Side-chain swaps in a minibinder against the Zasp PDZ domain

The binder covers a surface of the PDZ domain of Drosophila melanogaster Zasp (PDZ and LIM domain protein) made up of a strand, a neighbouring helix and a short helical turn. The strand offers an arginine and backbone groups available for hydrogen bonding, the helix is largely polar, and the turn carries a phenylalanine beside an aspartate. The binder is a 94-residue minibinder that meets this surface with its second and third helices.

Target sequence: QIKLSRFDAQPWGFRLQGGTDFAQPLLVQKVNAGSLSEQAGLQPGDAVVKINDVDVFNLRHKDAQDIVVRSGNNFVITVQRGG

Starting binder: SERVFRERLEELERIARRMERRARELMELGAYDEADAWDNMADQFAEAARMLRRLLEGGEVDEFAERYLRRLLANAREDLEEVEELVARVRRAQ

All structures here are computed, as is the direction of every change in binding, and none has been checked by experiment. Each mutant is made from and compared with the reference, the best design up to that point, beginning with the starting binder. Swaps are always in the binder.

Mutant 1 combines E34D, D43E and F45K in helix 2. In the reference, E34 rests against target V69, D43 forms a salt bridge with target R15, and F45 lies on target F22. The set is predicted to be neutral and is not kept. D34 only grazes V69, E43 retains the salt bridge, and K45 still meets F22, presumably through its aliphatic stem. Binder A48 now reaches F22 and binder E78 pairs with target R60, while binder N75 loses its hydrogen bond to the backbone of target D21. Gains and losses may cancel.

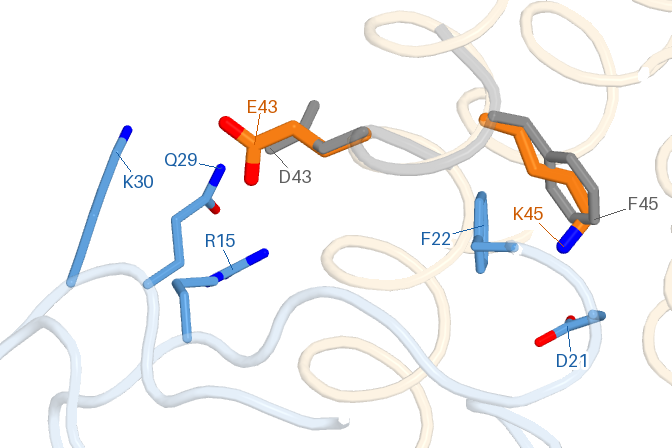
D43E and F45K near target R15, D21 and F22, with old side chains in gray, new ones in orange and target residues in blue. Only one of the repeated predictions is pictured each time, with dashes for its possible hydrogen bonds; the text follows the consensus of the predictions, so the two can differ.

Mutant 2 carries E34A, A37N and N40Y in helix 2. E34 touches target V69 and A37 touches target Q65, while N40 lies against target R15 and hydrogen bonds to Q65 and the backbone of target L16. Together the swaps are predicted to be severely damaging. The binder cannot be placed reliably, so its new contacts are unknown. A tyrosine may be too large for the polar site around N40, though the other swaps could contribute.

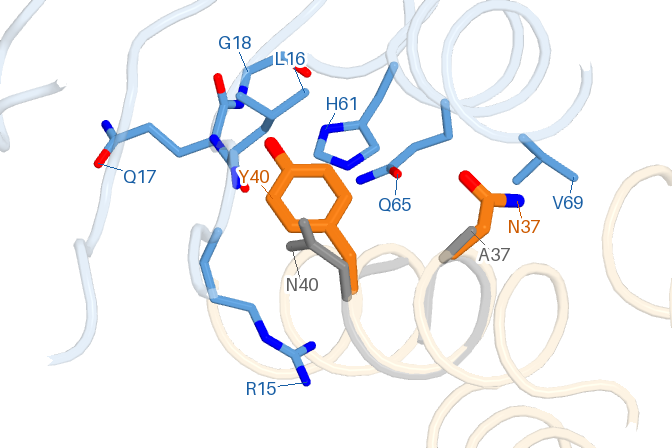
N40Y and A37N, laid onto the reference pose, with target R15, L16, Q65 and V69.

Mutant 3 pairs N40R with R71Q. N40 links the target's L16 backbone and Q65, whereas R71, in helix 3, has no steady partner. Binding is predicted to weaken greatly, and no dependable pose emerges. One plausible cause is that R40 brings a long, positive side chain next to target R15.

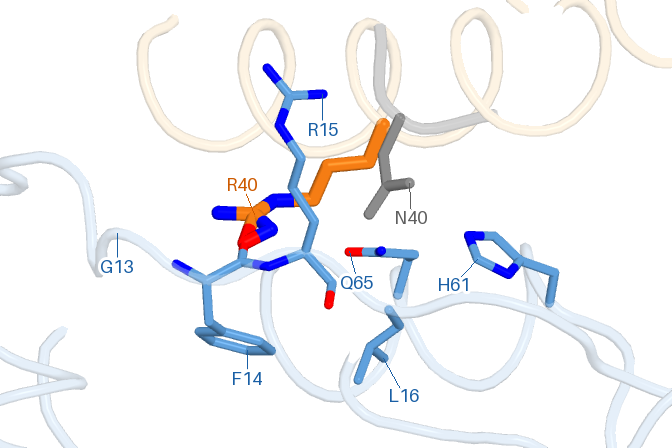
N40R with target R15, L16, H61 and Q65.

Mutant 4 is A37I alone, at the alanine facing target Q65. This swap is predicted to be deleterious. I37 touches target K62 as well as Q65, and binder N40 trades its hydrogen bond with Q65 for one with target H61. Binder D33 loses its salt bridge to target R6, and binder E34 leaves target V69. The added bulk probably nudges this end of helix 2 out of position.

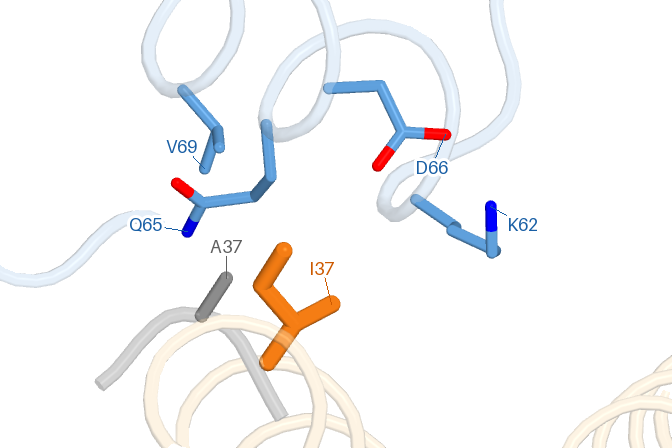
A37I with target K62, Q65, D66 and V69.

Mutant 5 makes the swap N75I in helix 3, where the asparagine touches target D21 and hydrogen bonds to its backbone. It is predicted to be beneficial and becomes the reference. I75 stays against D21 without that bond, and binder R71 now hydrogen bonds to the backbone of target T20 and D21. Isoleucine may seat helix 3 in a way that lets R71 take over the polar role.

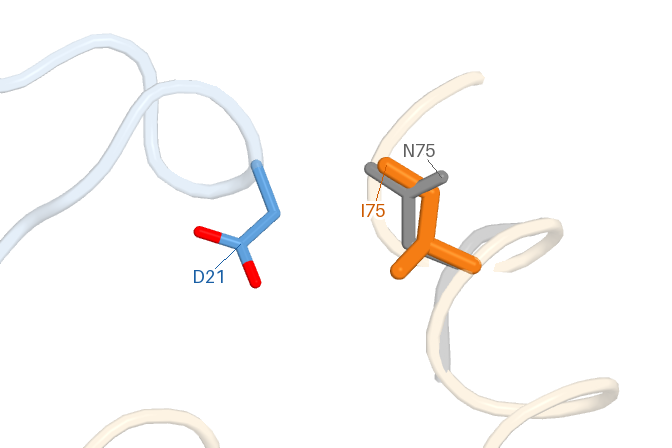
N75I beside target D21.

Mutant 6 joins A37P, opposite target Q65, with L72F, at a helix 3 leucine that contacts target F22. The pair is predicted to be highly deleterious, and the modelled binder finds no convincing placement. Proline lacks the amide hydrogen that a helix needs and likely distorts helix 2, but its effect is not separated from that of F72.

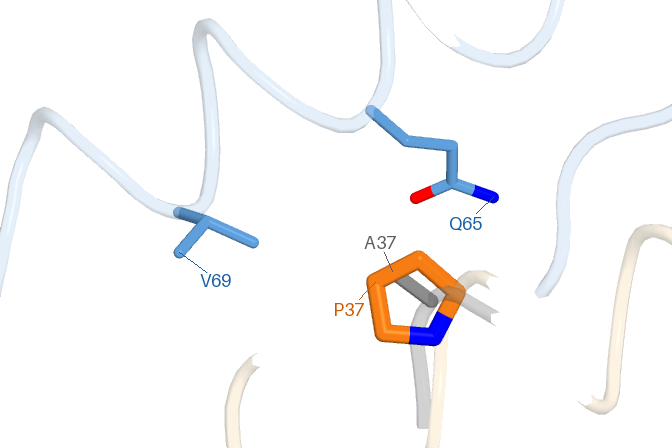
A37P with target Q65 and V69.

Mutant 7 has F45I and G58R in helix 2. F45 sits on target F22, and G58 makes no lasting target contact. These swaps are predicted to strengthen binding, and both pass into the reference. I45 keeps the F22 contact, now joined by binder M41 and A48, and binder I75 reaches target R60. Binder M41 and E82 let go of target K62, and R58 finds no partner. A smaller residue at 45 may let its neighbours close around F22, while replacing glycine may steady the helix; either could account for the gain.

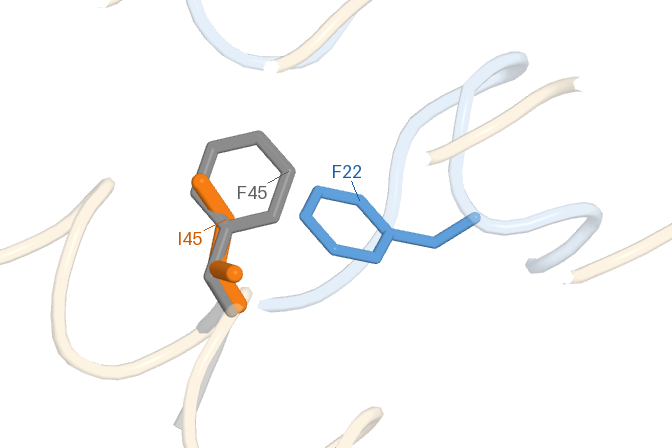
F45I beside target F22.

Mutant 8 brings together E47Y in helix 2 and R71E and E82L in helix 3. E47 hydrogen bonds to target Q29, R71 bonds to the backbone of target T20, and E82 sits near the like charge of target D66. The combination is predicted to weaken binding sharply. Y47 and E71 hold no steady contacts, while L82 touches target K62. The lost hydrogen bonds, and perhaps a new negative charge near target D21, seem to outweigh any relief of repulsion at 82.

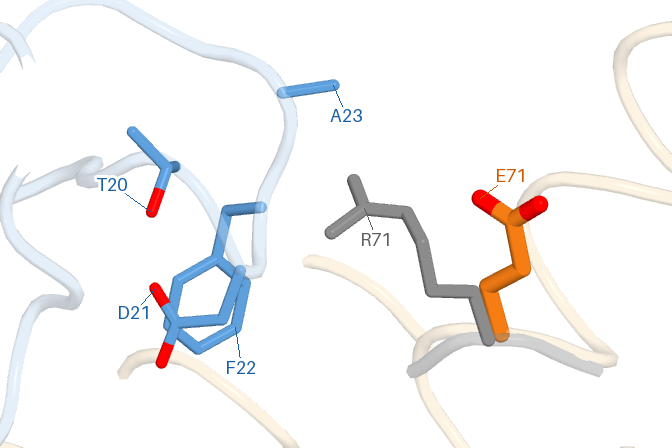
R71E with target T20, D21, F22 and A23.

Mutant 9 alters helix 3 with Y68Q and I75M. Y68 covers target F22 and A23 and hydrogen bonds to the F22 backbone; I75 touches target D21 and R60. The change is predicted to be very damaging. Q68 merely brushes A23, M75 keeps only D21, and the salt bridge from binder E78 to R60 disappears. Losing the aromatic ring is a likely cost, though the looser hold on R60 may matter too.

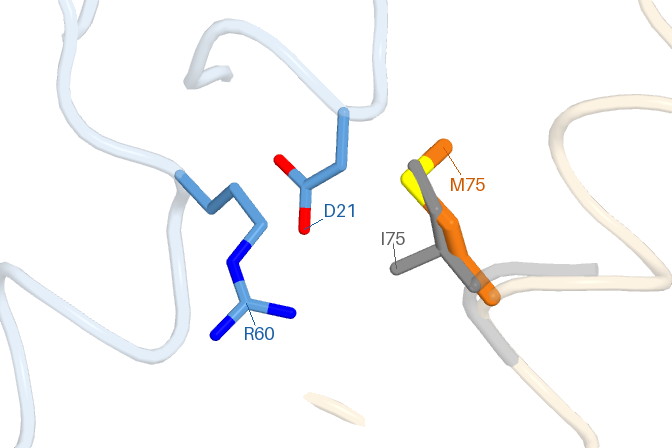
I75M with target D21 and R60.

Mutant 10 consists of N40Y and Q44V in helix 2. N40 bonds to target Q65 and the L16 backbone. Q44 touches target Q17, F22 and H61 and hydrogen bonds to target Q29 and the G18 backbone. Replacing them is predicted to be strongly deleterious, leaving no trustworthy pose. Probably neither new side chain can reproduce the hydrogen bonding of an amide.

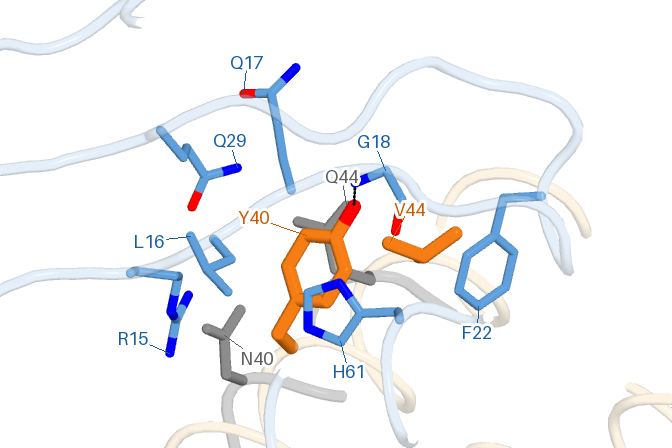
N40Y and Q44V with target R15, L16, Q17, G18 and F22.

Mutant 11 contains D39G, N40I and L72R. D39, in helix 2, forms a salt bridge with target R15, N40 bonds to target L16 and Q65, and L72 lies against target D21 and F22. Predicted binding weakens markedly. G39 loses contact, and I40 touches R15 and Q65 without hydrogen bonding. Binder D36 also releases R15, and binder Q44 the backbone of target G18. R72 keeps its neighbours and adds a salt bridge to D21, apparently too little to offset the losses along the strand.

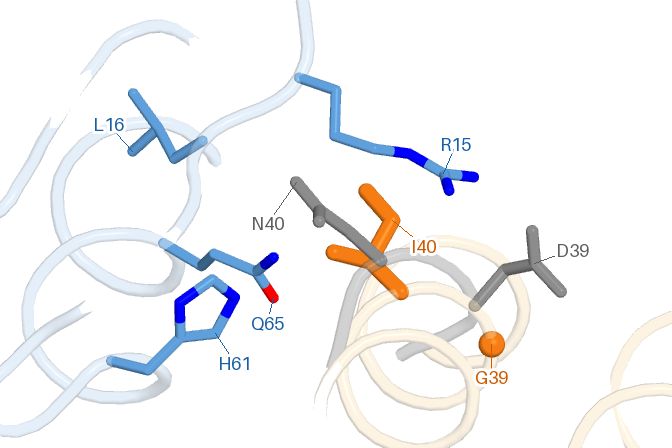
N40I and D39G with target R15, L16, H61 and Q65.

Mutant 12 enlarges helix 2 side chains through D39E and A48I. D39 pairs with and leans on target R15, and A48 touches target F22. The result is predicted to be severely damaging. E39 keeps the salt bridge and I48 still meets F22, but binder Q44 loses target H61 and its bond to the G18 backbone, and binder I75 loses target R60. Extra bulk, possibly at 48, may wedge the surfaces apart.

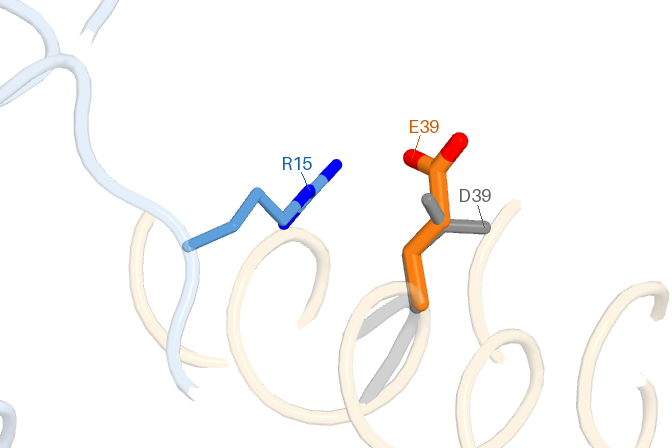
D39E beside target R15.

Mutant 13 introduces N40Q, M41L and Q44N in helix 2. N40 bonds to target L16 and Q65, M41 touches target F22 and H61, and Q44 bonds to target G18 and Q29. The trio is predicted to be advantageous and is carried forward as the reference. Q40 and L41 preserve the earlier contacts. N44 gives up Q29 and H61 but bonds to the backbone of L16 as well as G18. Binder E47 also loses Q29, and binder D39 keeps only its salt bridge with target R15. Fuller pairing with the target backbone may explain the gain, although no swap is isolated here.

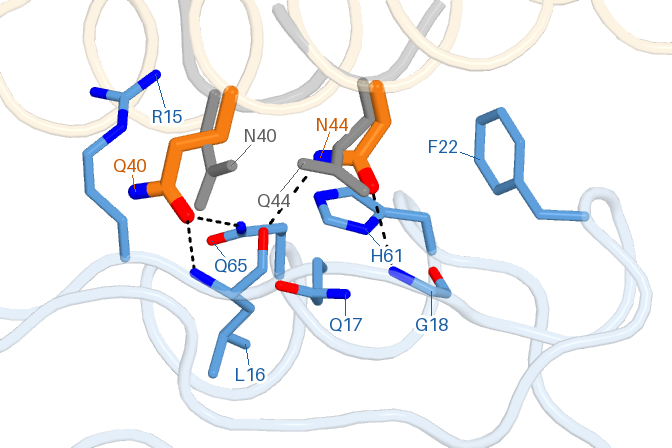
Q44N and N40Q with target R15, L16, G18 and Q65.

Mutant 14 is N44M, replacing the asparagine that bonds to the backbone of target L16 and G18. It is predicted to weaken binding. M44 still touches target Q17 and F22 but makes no hydrogen bonds, which suggests that filling this space cannot substitute for the amide.

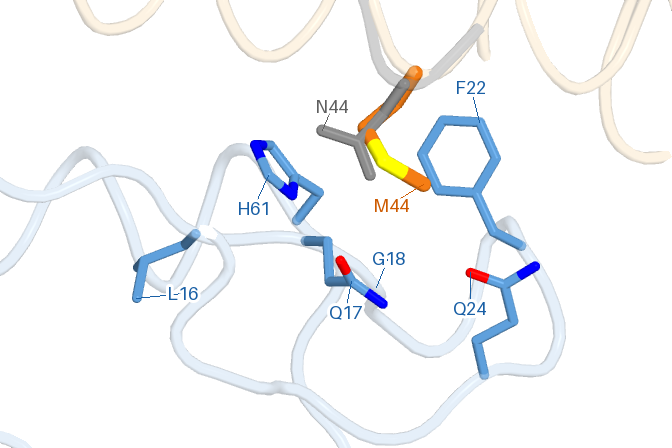
N44M with target L16, Q17, G18 and F22.

Mutant 15, Y68F, removes the hydroxyl from the tyrosine that covers target F22 and A23 and bonds to the F22 backbone. The swap is predicted to be tolerated, with about the same standing as the reference, which keeps Y68. F68 loses the hydrogen bond but lies against the same residues, so the ring appears to do most of the work.

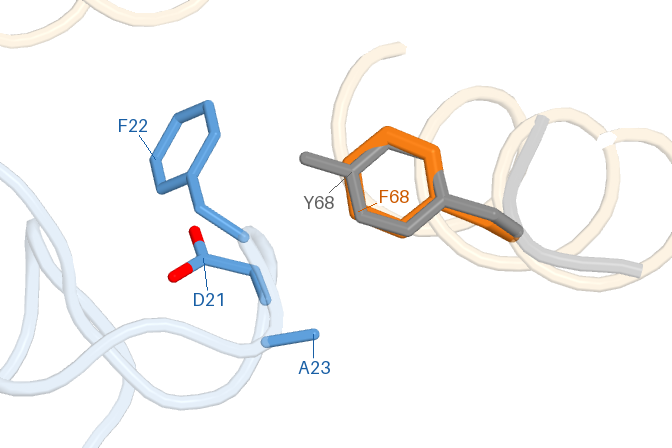
Y68F with target D21, F22 and A23.

Mutant 16 couples L41Q with R71K. L41 rests on target F22 and H61, and R71 bonds to the backbone of target T20. A large weakening of binding is predicted. Q41 keeps its neighbours and adds a hydrogen bond to target D21, but K71 hardly reaches T20, binder L72 leaves D21, and binder E78 loses its salt bridge to target R60. A polar group in a nonpolar cluster, the loss of arginine's reach, or both could be responsible.

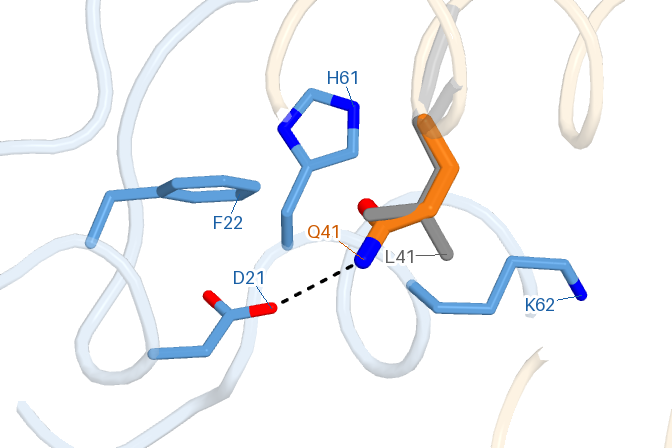
L41Q with target D21, F22, H61 and K62.

Mutant 17 has L72F by itself, at the leucine touching target D21 and F22. The larger side chain is predicted to be deleterious. F72 meets the same residues, but binder E78 no longer pairs with target R60, hinting that the ring displaces helix 3.

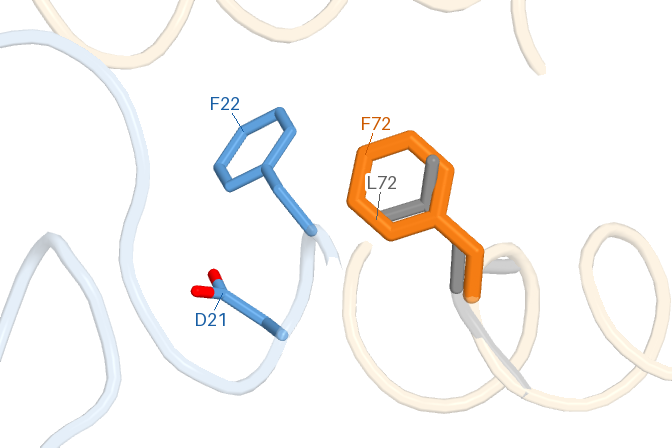
L72F with target D21 and F22.

Mutant 18 combines N44Q and L72I. N44 bonds to the backbone of target L16 and G18, and L72 contacts target D21 and F22. These swaps are predicted to be damaging. Q44 keeps the bond to G18 but loses that to L16, and I72 touches only F22. Side-chain length at 44 and branching at 72 may each spoil the fit.

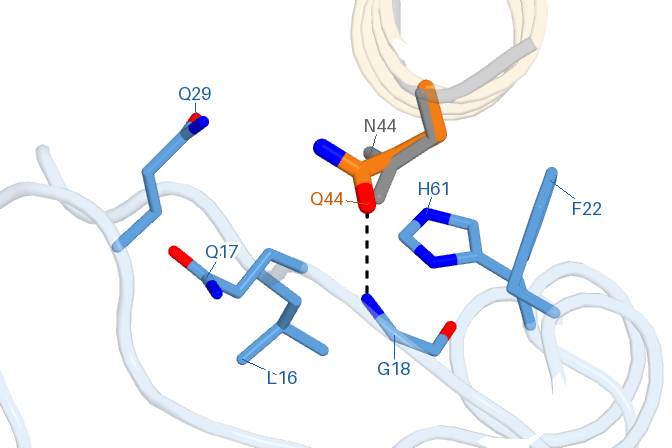
N44Q with target L16, Q17, G18 and F22.

The best design overall is mutant 13, which carries N40Q, M41L, Q44N, F45I, G58R and N75I. It is predicted to bind far more strongly than the starting binder, and its interface is modelled with confidence.

Final binder: SERVFRERLEELERIARRMERRARELMELGAYDEADAWDQLADNIAEAARMLRRLLERGEVDEFAERYLRRLLAIAREDLEEVEELVARVRRAQ

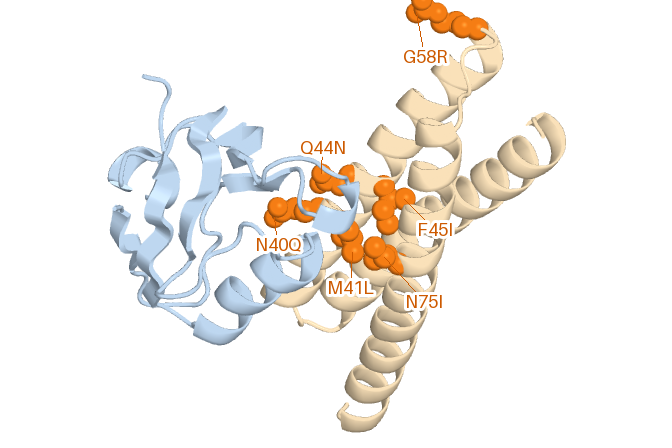
The whole final complex, with the target in pale blue, the binder in pale orange and the side chains that differ from the start as orange spheres.

The predictions favor amide side chains at binder positions 40 and 44 that hydrogen bond to the target backbone at L16 and G18, with Q40 and N44 the best pairing tried. Beside them, binder D36, D39 and D43 supply negative charge to target R15. Around target F22, the favored binder has aliphatic L41, I45 and L72, a small A48, and an aromatic ring at 68, either tyrosine or phenylalanine. On helix 3 it keeps R71 for the backbone of target T20, I75 against target D21 and R60, and E78 paired with R60.

The predictions disfavor added bulk at binder position 37, methionine at 44 and phenylalanine at 72. On the less direct evidence of combined swaps, they also disfavor proline at 37, non-amide residues at 40, a polar residue at 41, a larger one at 48, and loss of R71 or the ring at 68. In these models, a new side-chain contact tends not to pay when it comes at the cost of hydrogen bonds to the backbone along the target's strand.